# Side-chain replacements in a minibinder against a recombinase

The target was a resolvase/invertase-type recombinase catalytic domain-containing protein from Bacillota.

Target sequence (possibly a single domain): MNQIRVTAYARVSSKEQAEKELSIPAQLKAICKFCQDKGWKLVAEYVDEGKSAKTADRPAFQKMIAIAKKQNRHFDGIVVHKFDRFSRSREDHVVYKALLKKHGVHVYSVT

Starting binder sequence: MTDDEIYKDADVGLIALDAQLRNLRRVFDMRSVPELREEIREARRNLRNAEAAVAGTRMTPAQRRDFERQAREGLAMIRELARAVRRKAAQ

In silico complex, binder last:
Amino acid sequence: MNQIRVTAYARVSSKEQAEKELSIPAQLKAICKFCQDKGWKLVAEYVDEGKSAKTADRPAFQKMIAIAKKQNRHFDGIVVHKFDRFSRSREDHVVYKALLKKHGVHVYSVT
Amino acid sequence: MTDDEIYKDADVGLIALDAQLRNLRRVFDMRSVPELREEIREARRNLRNAEAAVAGTRMTPAQRRDFERQAREGLAMIRELARAVRRKAAQ
Repeated sequence: MNQIRVTAYARVSSKEQAEKELSIPAQLKAICKFCQDKGWKLVAEYVDEGKSAKTADRPAFQKMIAIAKKQNRHFDGIVVHKFDRFSRSREDHVVYKALLKKHGVHVYSVT
Repeated sequence: MTDDEIYKDADVGLIALDAQLRNLRRVFDMRSVPELREEIREARRNLRNAEAAVAGTRMTPAQRRDFERQAREGLAMIRELARAVRRKAAQ
């Protein structure tokens, strides 16, 4: 059976850590359960922890996007806990989803 | 490709390797021995490919230090997981 392969992306800013936002381990656990329930194979994880939600402050996100554009990438989708983990800017959301879709990579949310 | 482009591509490959290995560590107990063996083989290939790509290129001292650190960390995780797979297979 040809299983759908996905990578996890999790993010929390320093401000969100002081608030009651879901921790990185909790985000990854939820993503893992979501993949298990769907029969999807989780093949990698990318994590950004730090100052802000700005794309410039998300080195793992930037690297994940660079890998998604390669012909020899080994995932069909990116799973996040909720869509604001992927992008908080409407412009970035549209641009990155369109770019990823062009390369056959879809973005999914647990919630 | 220029030497800088080759370095950058190999650096992306080591980042992908780190992401693969950290995930494999997280999901280890849920994976079968054959699956783990295949993923470890793939990880070793990716490390070898990155090392081969930069062989013969000129890297700055900073680039070389960072590349070597990433490769060392990747290899250490591969060895850790390979040992864990051998223990799991012996059960």

All structures and binding outcomes here were predicted by computation, and none was measured.

## Glu42Trp

According to the prediction, Glu42Trp made the binder far worse at holding the target. Glu42, in the binder's second helix, had only grazed target His74, and with tryptophan there no reliable complex emerged. Added bulk or lost charge may have been responsible. The starting sequence remained the working design.

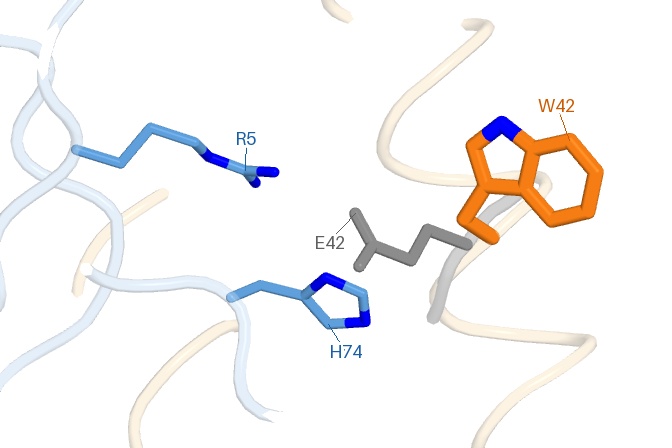
Glu42Trp overlaid on the starting pose near target Arg5 and His74, with the old side chain gray, the new one orange and target residues blue. In every panel, a dashed line is a polar contact in that particular model; a bond that most other predictions lack is treated as absent in the text.

## Ala19Met

Next to the working design, the Ala19Met mutant was predicted to bind far worse, and it was dropped. Ala19, in the binder's first helix, lay against target Tyr46 and shared a backbone-to-backbone hydrogen bond with target Glu45. The mutant could not be placed with confidence, suggesting that so close an approach left no room for methionine.

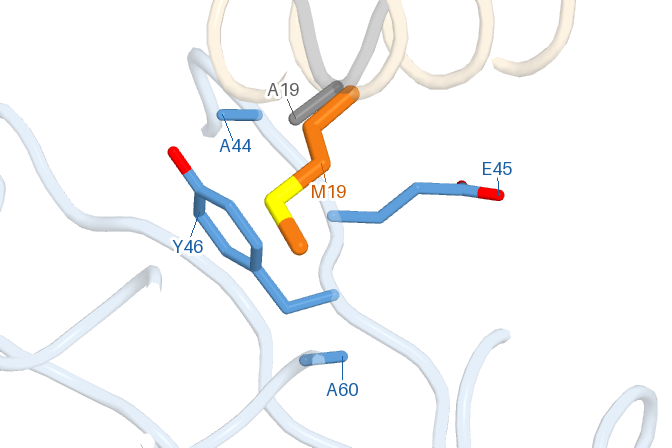
Ala19Met overlaid on the earlier pose, with target Ala44, Glu45, Tyr46 and Ala60.

## Glu39Trp

After Glu39Trp, the binder was expected to bind more loosely, so glutamate stayed. Glu39, in the second helix, had hardly reached target Lys41. Tryptophan rested against that lysine, and binder Gln20 gained contact with target His74. These added contacts did not explain the decline, but removing a negative charge near lysine might.

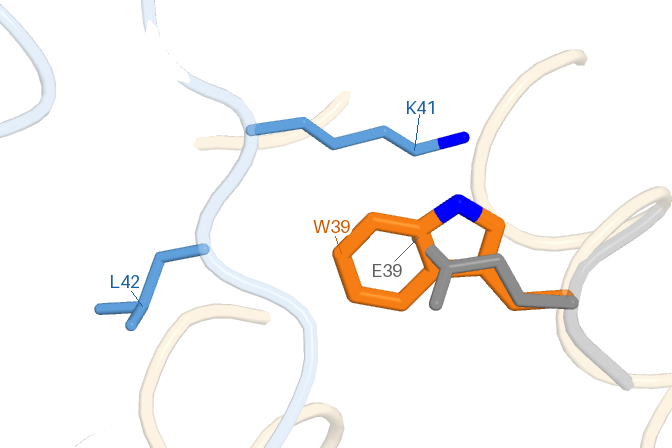
Glu39Trp beside target Lys41 and Leu42.

## Ile15Thr

According to the structural model, Ile15Thr greatly decreased binding, and it was not kept. Ile15, in the first helix, had leaned on target Lys63, whereas the mutant had no dependable bound arrangement. Threonine is smaller and more polar, and this particular design may have had little nonpolar contact to spare.

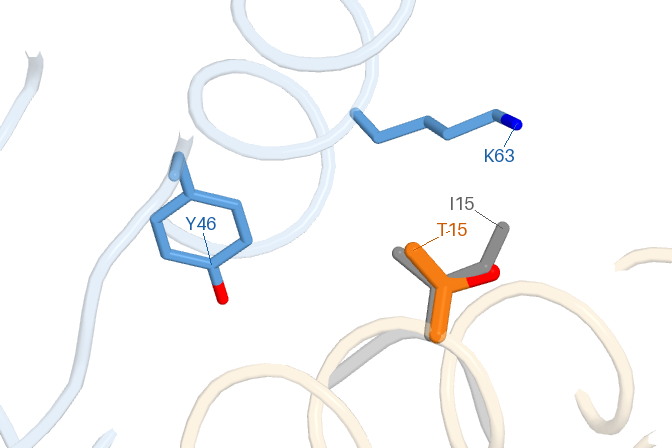
Ile15Thr overlaid on the earlier pose, with target Tyr46 and Lys63.

## Glu42Tyr

Glu42Tyr was predicted to give a much worse binder and was set aside. Like tryptophan, tyrosine replaced a glutamate that only brushed target His74, and the binder's placement became uncertain. Both replacements added an aromatic ring and removed a charge, so those possible causes could not be separated.

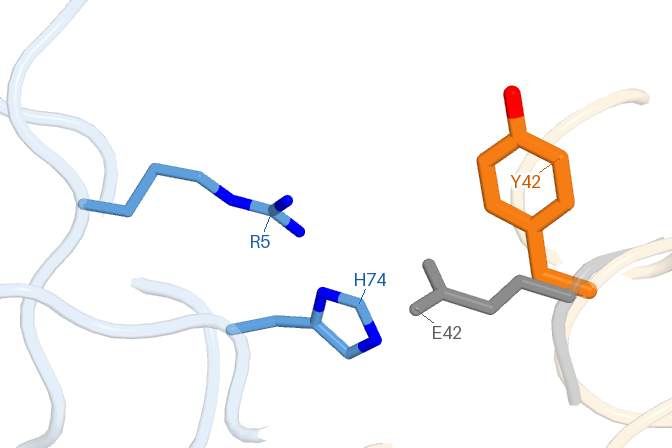
Glu42Tyr overlaid on the earlier pose, with target Arg5 and His74.

## Ala16Tyr

Once Ala16Tyr was introduced, the modelled interaction strengthened greatly, and this mutant became the working design. Ala16, in the first helix, had scarcely met target Tyr46 and Ile67. Tyrosine reached across target Ala44, Ile67, His74 and Phe75. Its broad ring probably helped this design by covering a largely nonpolar patch that alanine's methyl group could not span.

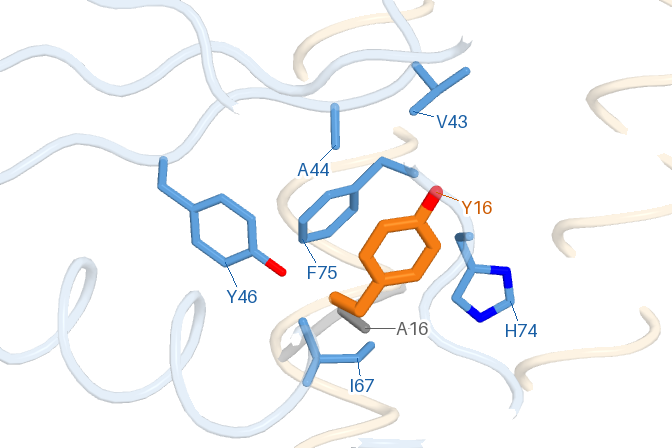
Ala16Tyr among target Ala44, Tyr46, Ile67, His74 and Phe75.

## Val12Leu

The prediction was that Val12Leu made the binder better at holding the target, and it was carried forward. In the working design, Val12 of the first helix touched target Ala66 and Ile67. Leucine kept both and also reached target Lys70, so its extra length seemed to suit this helical surface. Binder Asp9 gained a backbone hydrogen bond to that lysine and binder Ile15 met target Ile67, although binder Tyr16 lost contact with target Phe75.

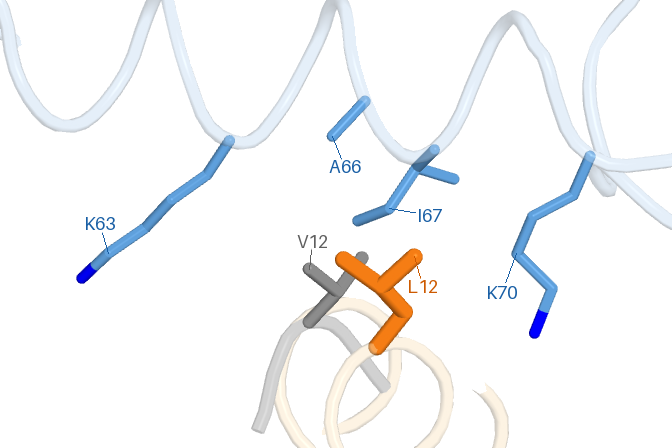
Val12Leu with target Lys63, Ala66, Ile67 and Lys70.

## Gln20Val

Compared with the working design, the Gln20Val mutant bound worse in the model and was discarded. Either side chain at this first-helix position only skimmed target Val43 and Ala44. Elsewhere, binder Tyr16 regained target Phe75, but binder Leu12 lost target Ile67 and Lys70, and binder Asp9 lost its backbone hydrogen bond. Valine, which branches close to the backbone and is less suited to helices, may have shifted how the helix sat.

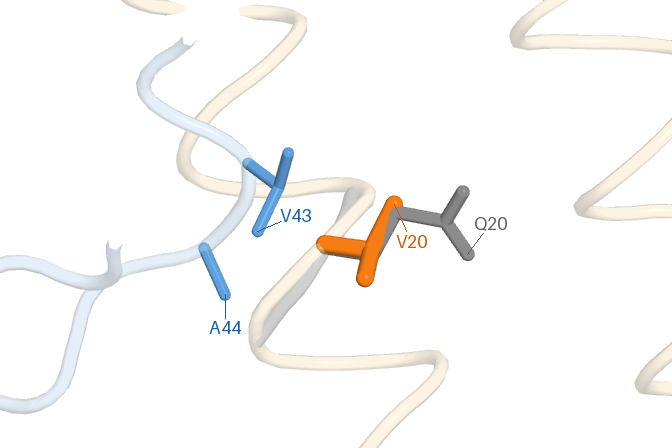
Gln20Val beside target Val43 and Ala44.

## Asn23Asp

After Asn23Asp, binding was expected to be far looser, and asparagine was retained. Asn23, in the first helix, lay along target Leu42, Val43, Ala44 and Glu45 and hydrogen-bonded to the Leu42 backbone. The mutant yielded no trustworthy complex. Aspartate has nearly the same shape, so the likely costs were the loss of the amide's hydrogen-bond donor and a new negative charge beside target Glu45.

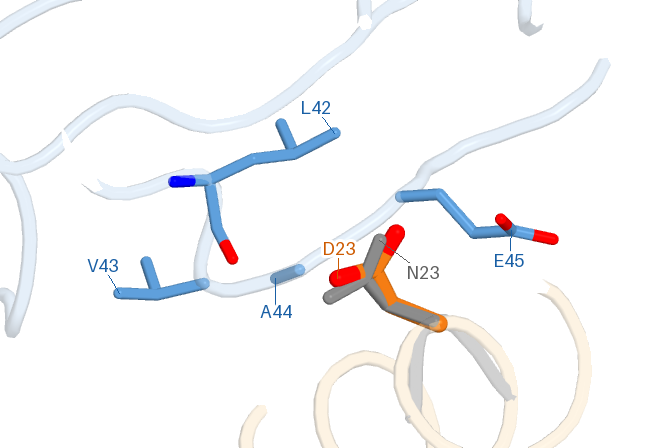
Asn23Asp overlaid on the earlier pose, with target Leu42, Val43, Ala44 and Glu45.

## Glu39Asp

In the structural model, Glu39Asp increased binding, and it joined Ala16Tyr and Val12Leu in the working design. Glu39 had made no consistent contact, whereas aspartate formed a salt bridge with target Lys41. Binder Glu35 also paired with that lysine, and binder Tyr16 recovered target Phae75, although binder Arg31 now brought a positive charge near the lysine. Together with the tryptophan mutant, this suggested that a well-placed acid mattered more here than bulk.

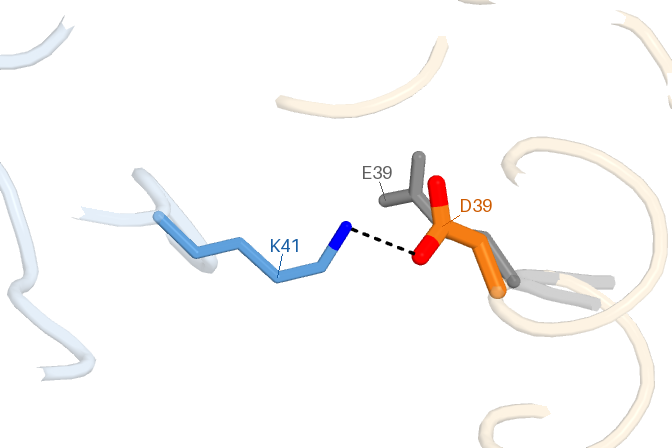
Glu39Asp beside target Lys41.

## Ile15Thr in the updated design

This time Ile15Thr was predicted to be roughly neutral, and isoleucine stayed. Threonine kept the contact with target Lys63 but gave up target Ile67. Binder Leu12 exchanged target Lys70 for Lys63, and binder Asp9 lost its backbone hydrogen bond. The same replacement had been very costly earlier, so the replacements adopted since then may together have made the interface more tolerant.

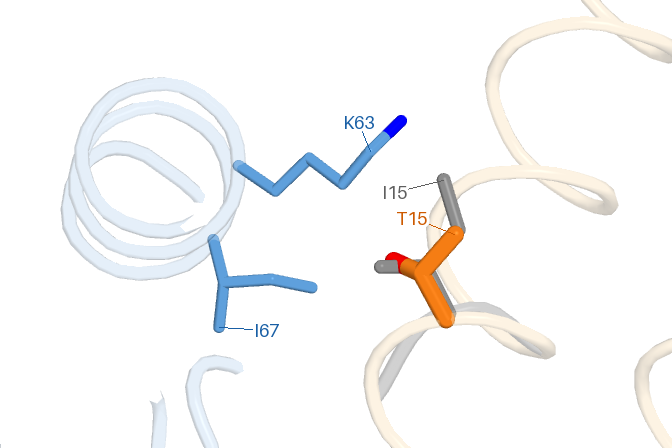
Ile15Thr with target Lys63 and Ile67.

## Arg22Ser

With Arg22Ser introduced, the computed interaction persisted about as before, and the working design was unchanged. Arg22, in the first helix, had rested against target Glu45 without a salt bridge. Serine preserved the contact and added a hydrogen bond, perhaps making up for whatever the longer, charged side chain had supplied.

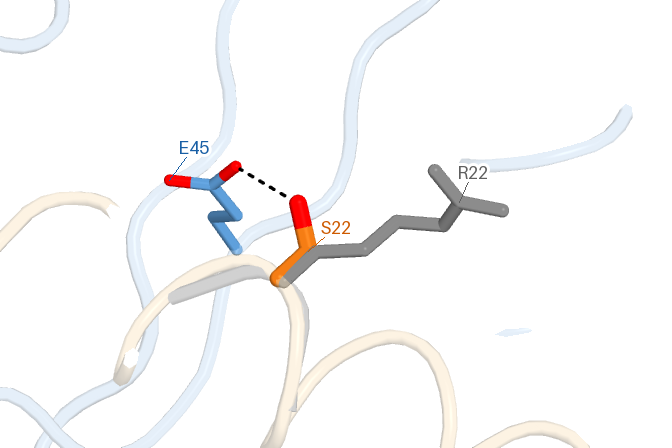
Arg22Ser beside target Glu45.

## Tyr16Ala

According to the prediction, Tyr16Ala left the binder about as good at holding the target, and tyrosine was retained. Alanine still touched target Ile67 but lost target Ala44, His74 and Phe75. The contacts did not explain why undoing a large gain cost so little. Possibly binder Leu12 and Asp39 now gave enough support to make the ring dispensable.

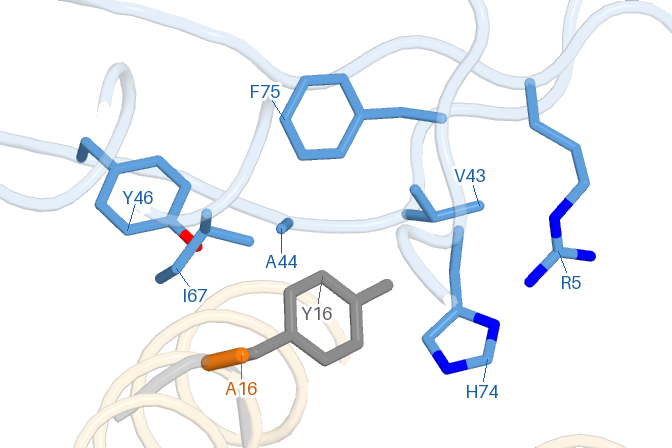
Tyr16Ala among target Ala44, Tyr46, Ile67, His74 and Phe75.

## Arg31Met

Next to the working design, the Arg31Met mutant was predicted to bind far worse, and it was rejected. Arg31, in a binder loop, had hydrogen-bonded to the backbone of target Leu42 despite lying near the like charge of target Lys41. Methionine removed that possible repulsion, yet no convincing complex was found. Its side chain cannot donate a hydrogen bond, which may have mattered more.

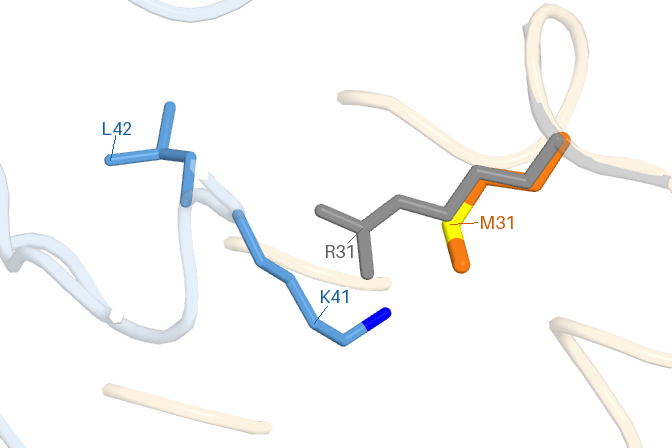
Arg31Met overlaid on the earlier pose, with target Lys41 and Leu42.

## Leu12Lys

After Leu12Lys, the binder was expected to hold on much more loosely, so leucine stayed. Leu12 had nestled against target Ala66, Ile67 and Lys70, while the mutant could not be reliably positioned. Unlike valine or leucine, lysine would bring a positive charge to nonpolar surface beside another lysine, a plausible reason for the loss.

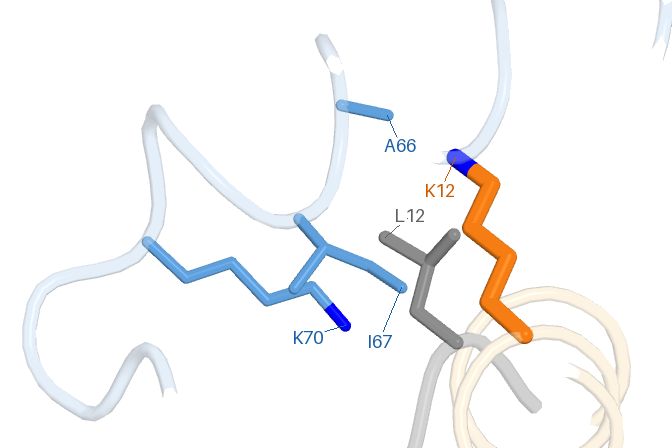
Leu12Lys overlaid on the earlier pose, with target Ala66, Ile67 and Lys70.

## Tyr16His

According to the structural model, Tyr16His left binding essentially unaffected, and it was not adopted. Histidine kept contact with target Ile67, His74 and Phe75, lost target Ala44, and hydrogen-bonded to target Tyr46. Target Lys70 lost its contact with binder Leu12 and its backbone hydrogen bond with binder Asp9. As with alanine, position 16 appeared tolerant in this background.

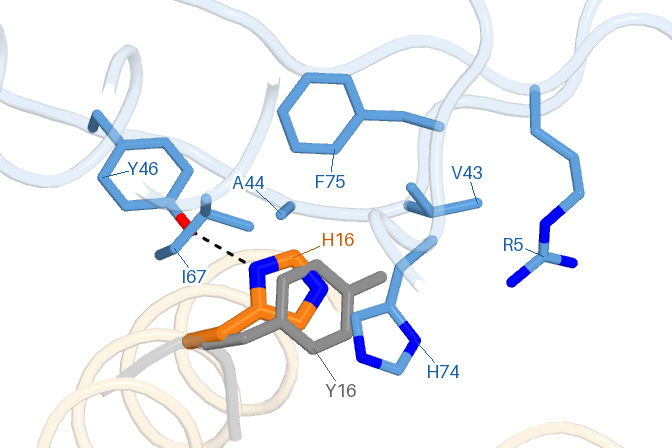
Tyr16His among target Ala44, Tyr46, Ile67, His74 and Phe75.

## Arg31Asp

Arg31Asp was computed to give a much worse binder, and arginine was kept. An acid might have attracted target Lys41, but the mutant had no well-defined bound position. Like methionine, aspartate lacks arginine's reach and hydrogen-bond donors, again pointing to the bond with the target's Leu42 backbone as the likely loss.

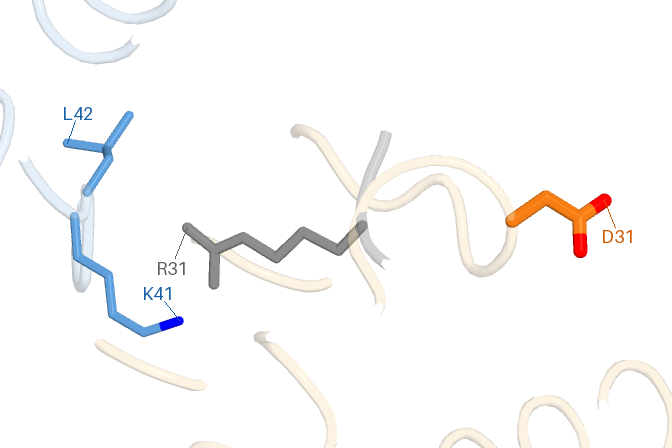
Arg31Asp overlaid on the earlier pose, with target Lys41 and Leu42.

## The final design

The best design of the series carried Val12Leu/Ala16Tyr/Glu39Asp. It was predicted to bind far better than the start, with a confidently modelled interface.

Final binder sequence: MTDDEIYKDADLGLIYLDAQLRNLRRVFDMRSVPELREDIREARRNLRNAEAAVAGTRMTPAQRRDFERQAREGLAMIRELARAVRRKAAQ

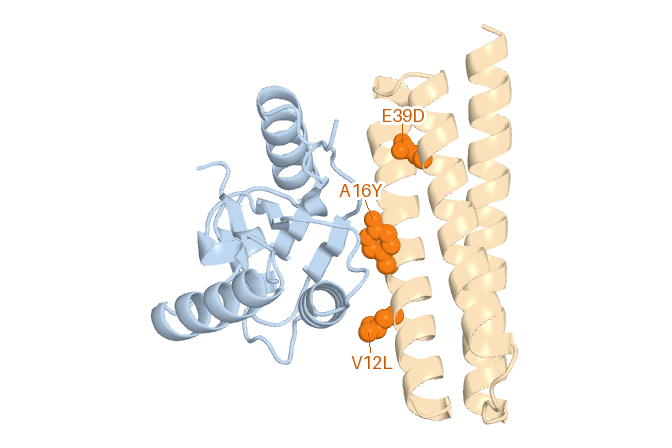
The whole final complex, with the target pale blue, the binder pale orange and the Val12Leu/Ala16Tyr/Glu39Asp side chains as orange spheres.

## What this target wants from a binder

The predictions favored nonpolar coverage around target Ile67, supplied by binder Leu12, Ile15 and Tyr16. Leucine outperformed valine and lysine at position 12. Positions 15 and 16 mattered greatly in the starting background but accepted smaller side chains, one at a time, in the final one.

Along target Leu42 to Tyr46, they favored a small residue at binder position 19 and the hydrogen-bond donors Asn23 and Arg31. On the binder's second helix they favored acids, with Asp39 and Glu35 pairing with target Lys41, and Glu42 with target Arg5, in the final model. Binder Asp9 and Arg26 formed salt bridges with target Lys70 and Glu45, respectively, and binder Met30 touched target Cys32, but these positions and Glu35 were never varied.

The binder changes to avoid, by these predictions, were lysine at 12, methionine at 19, valine at 20, aspartate at 23, methionine or aspartate at 31, and large aromatic rings in place of the acids at 39 and 42.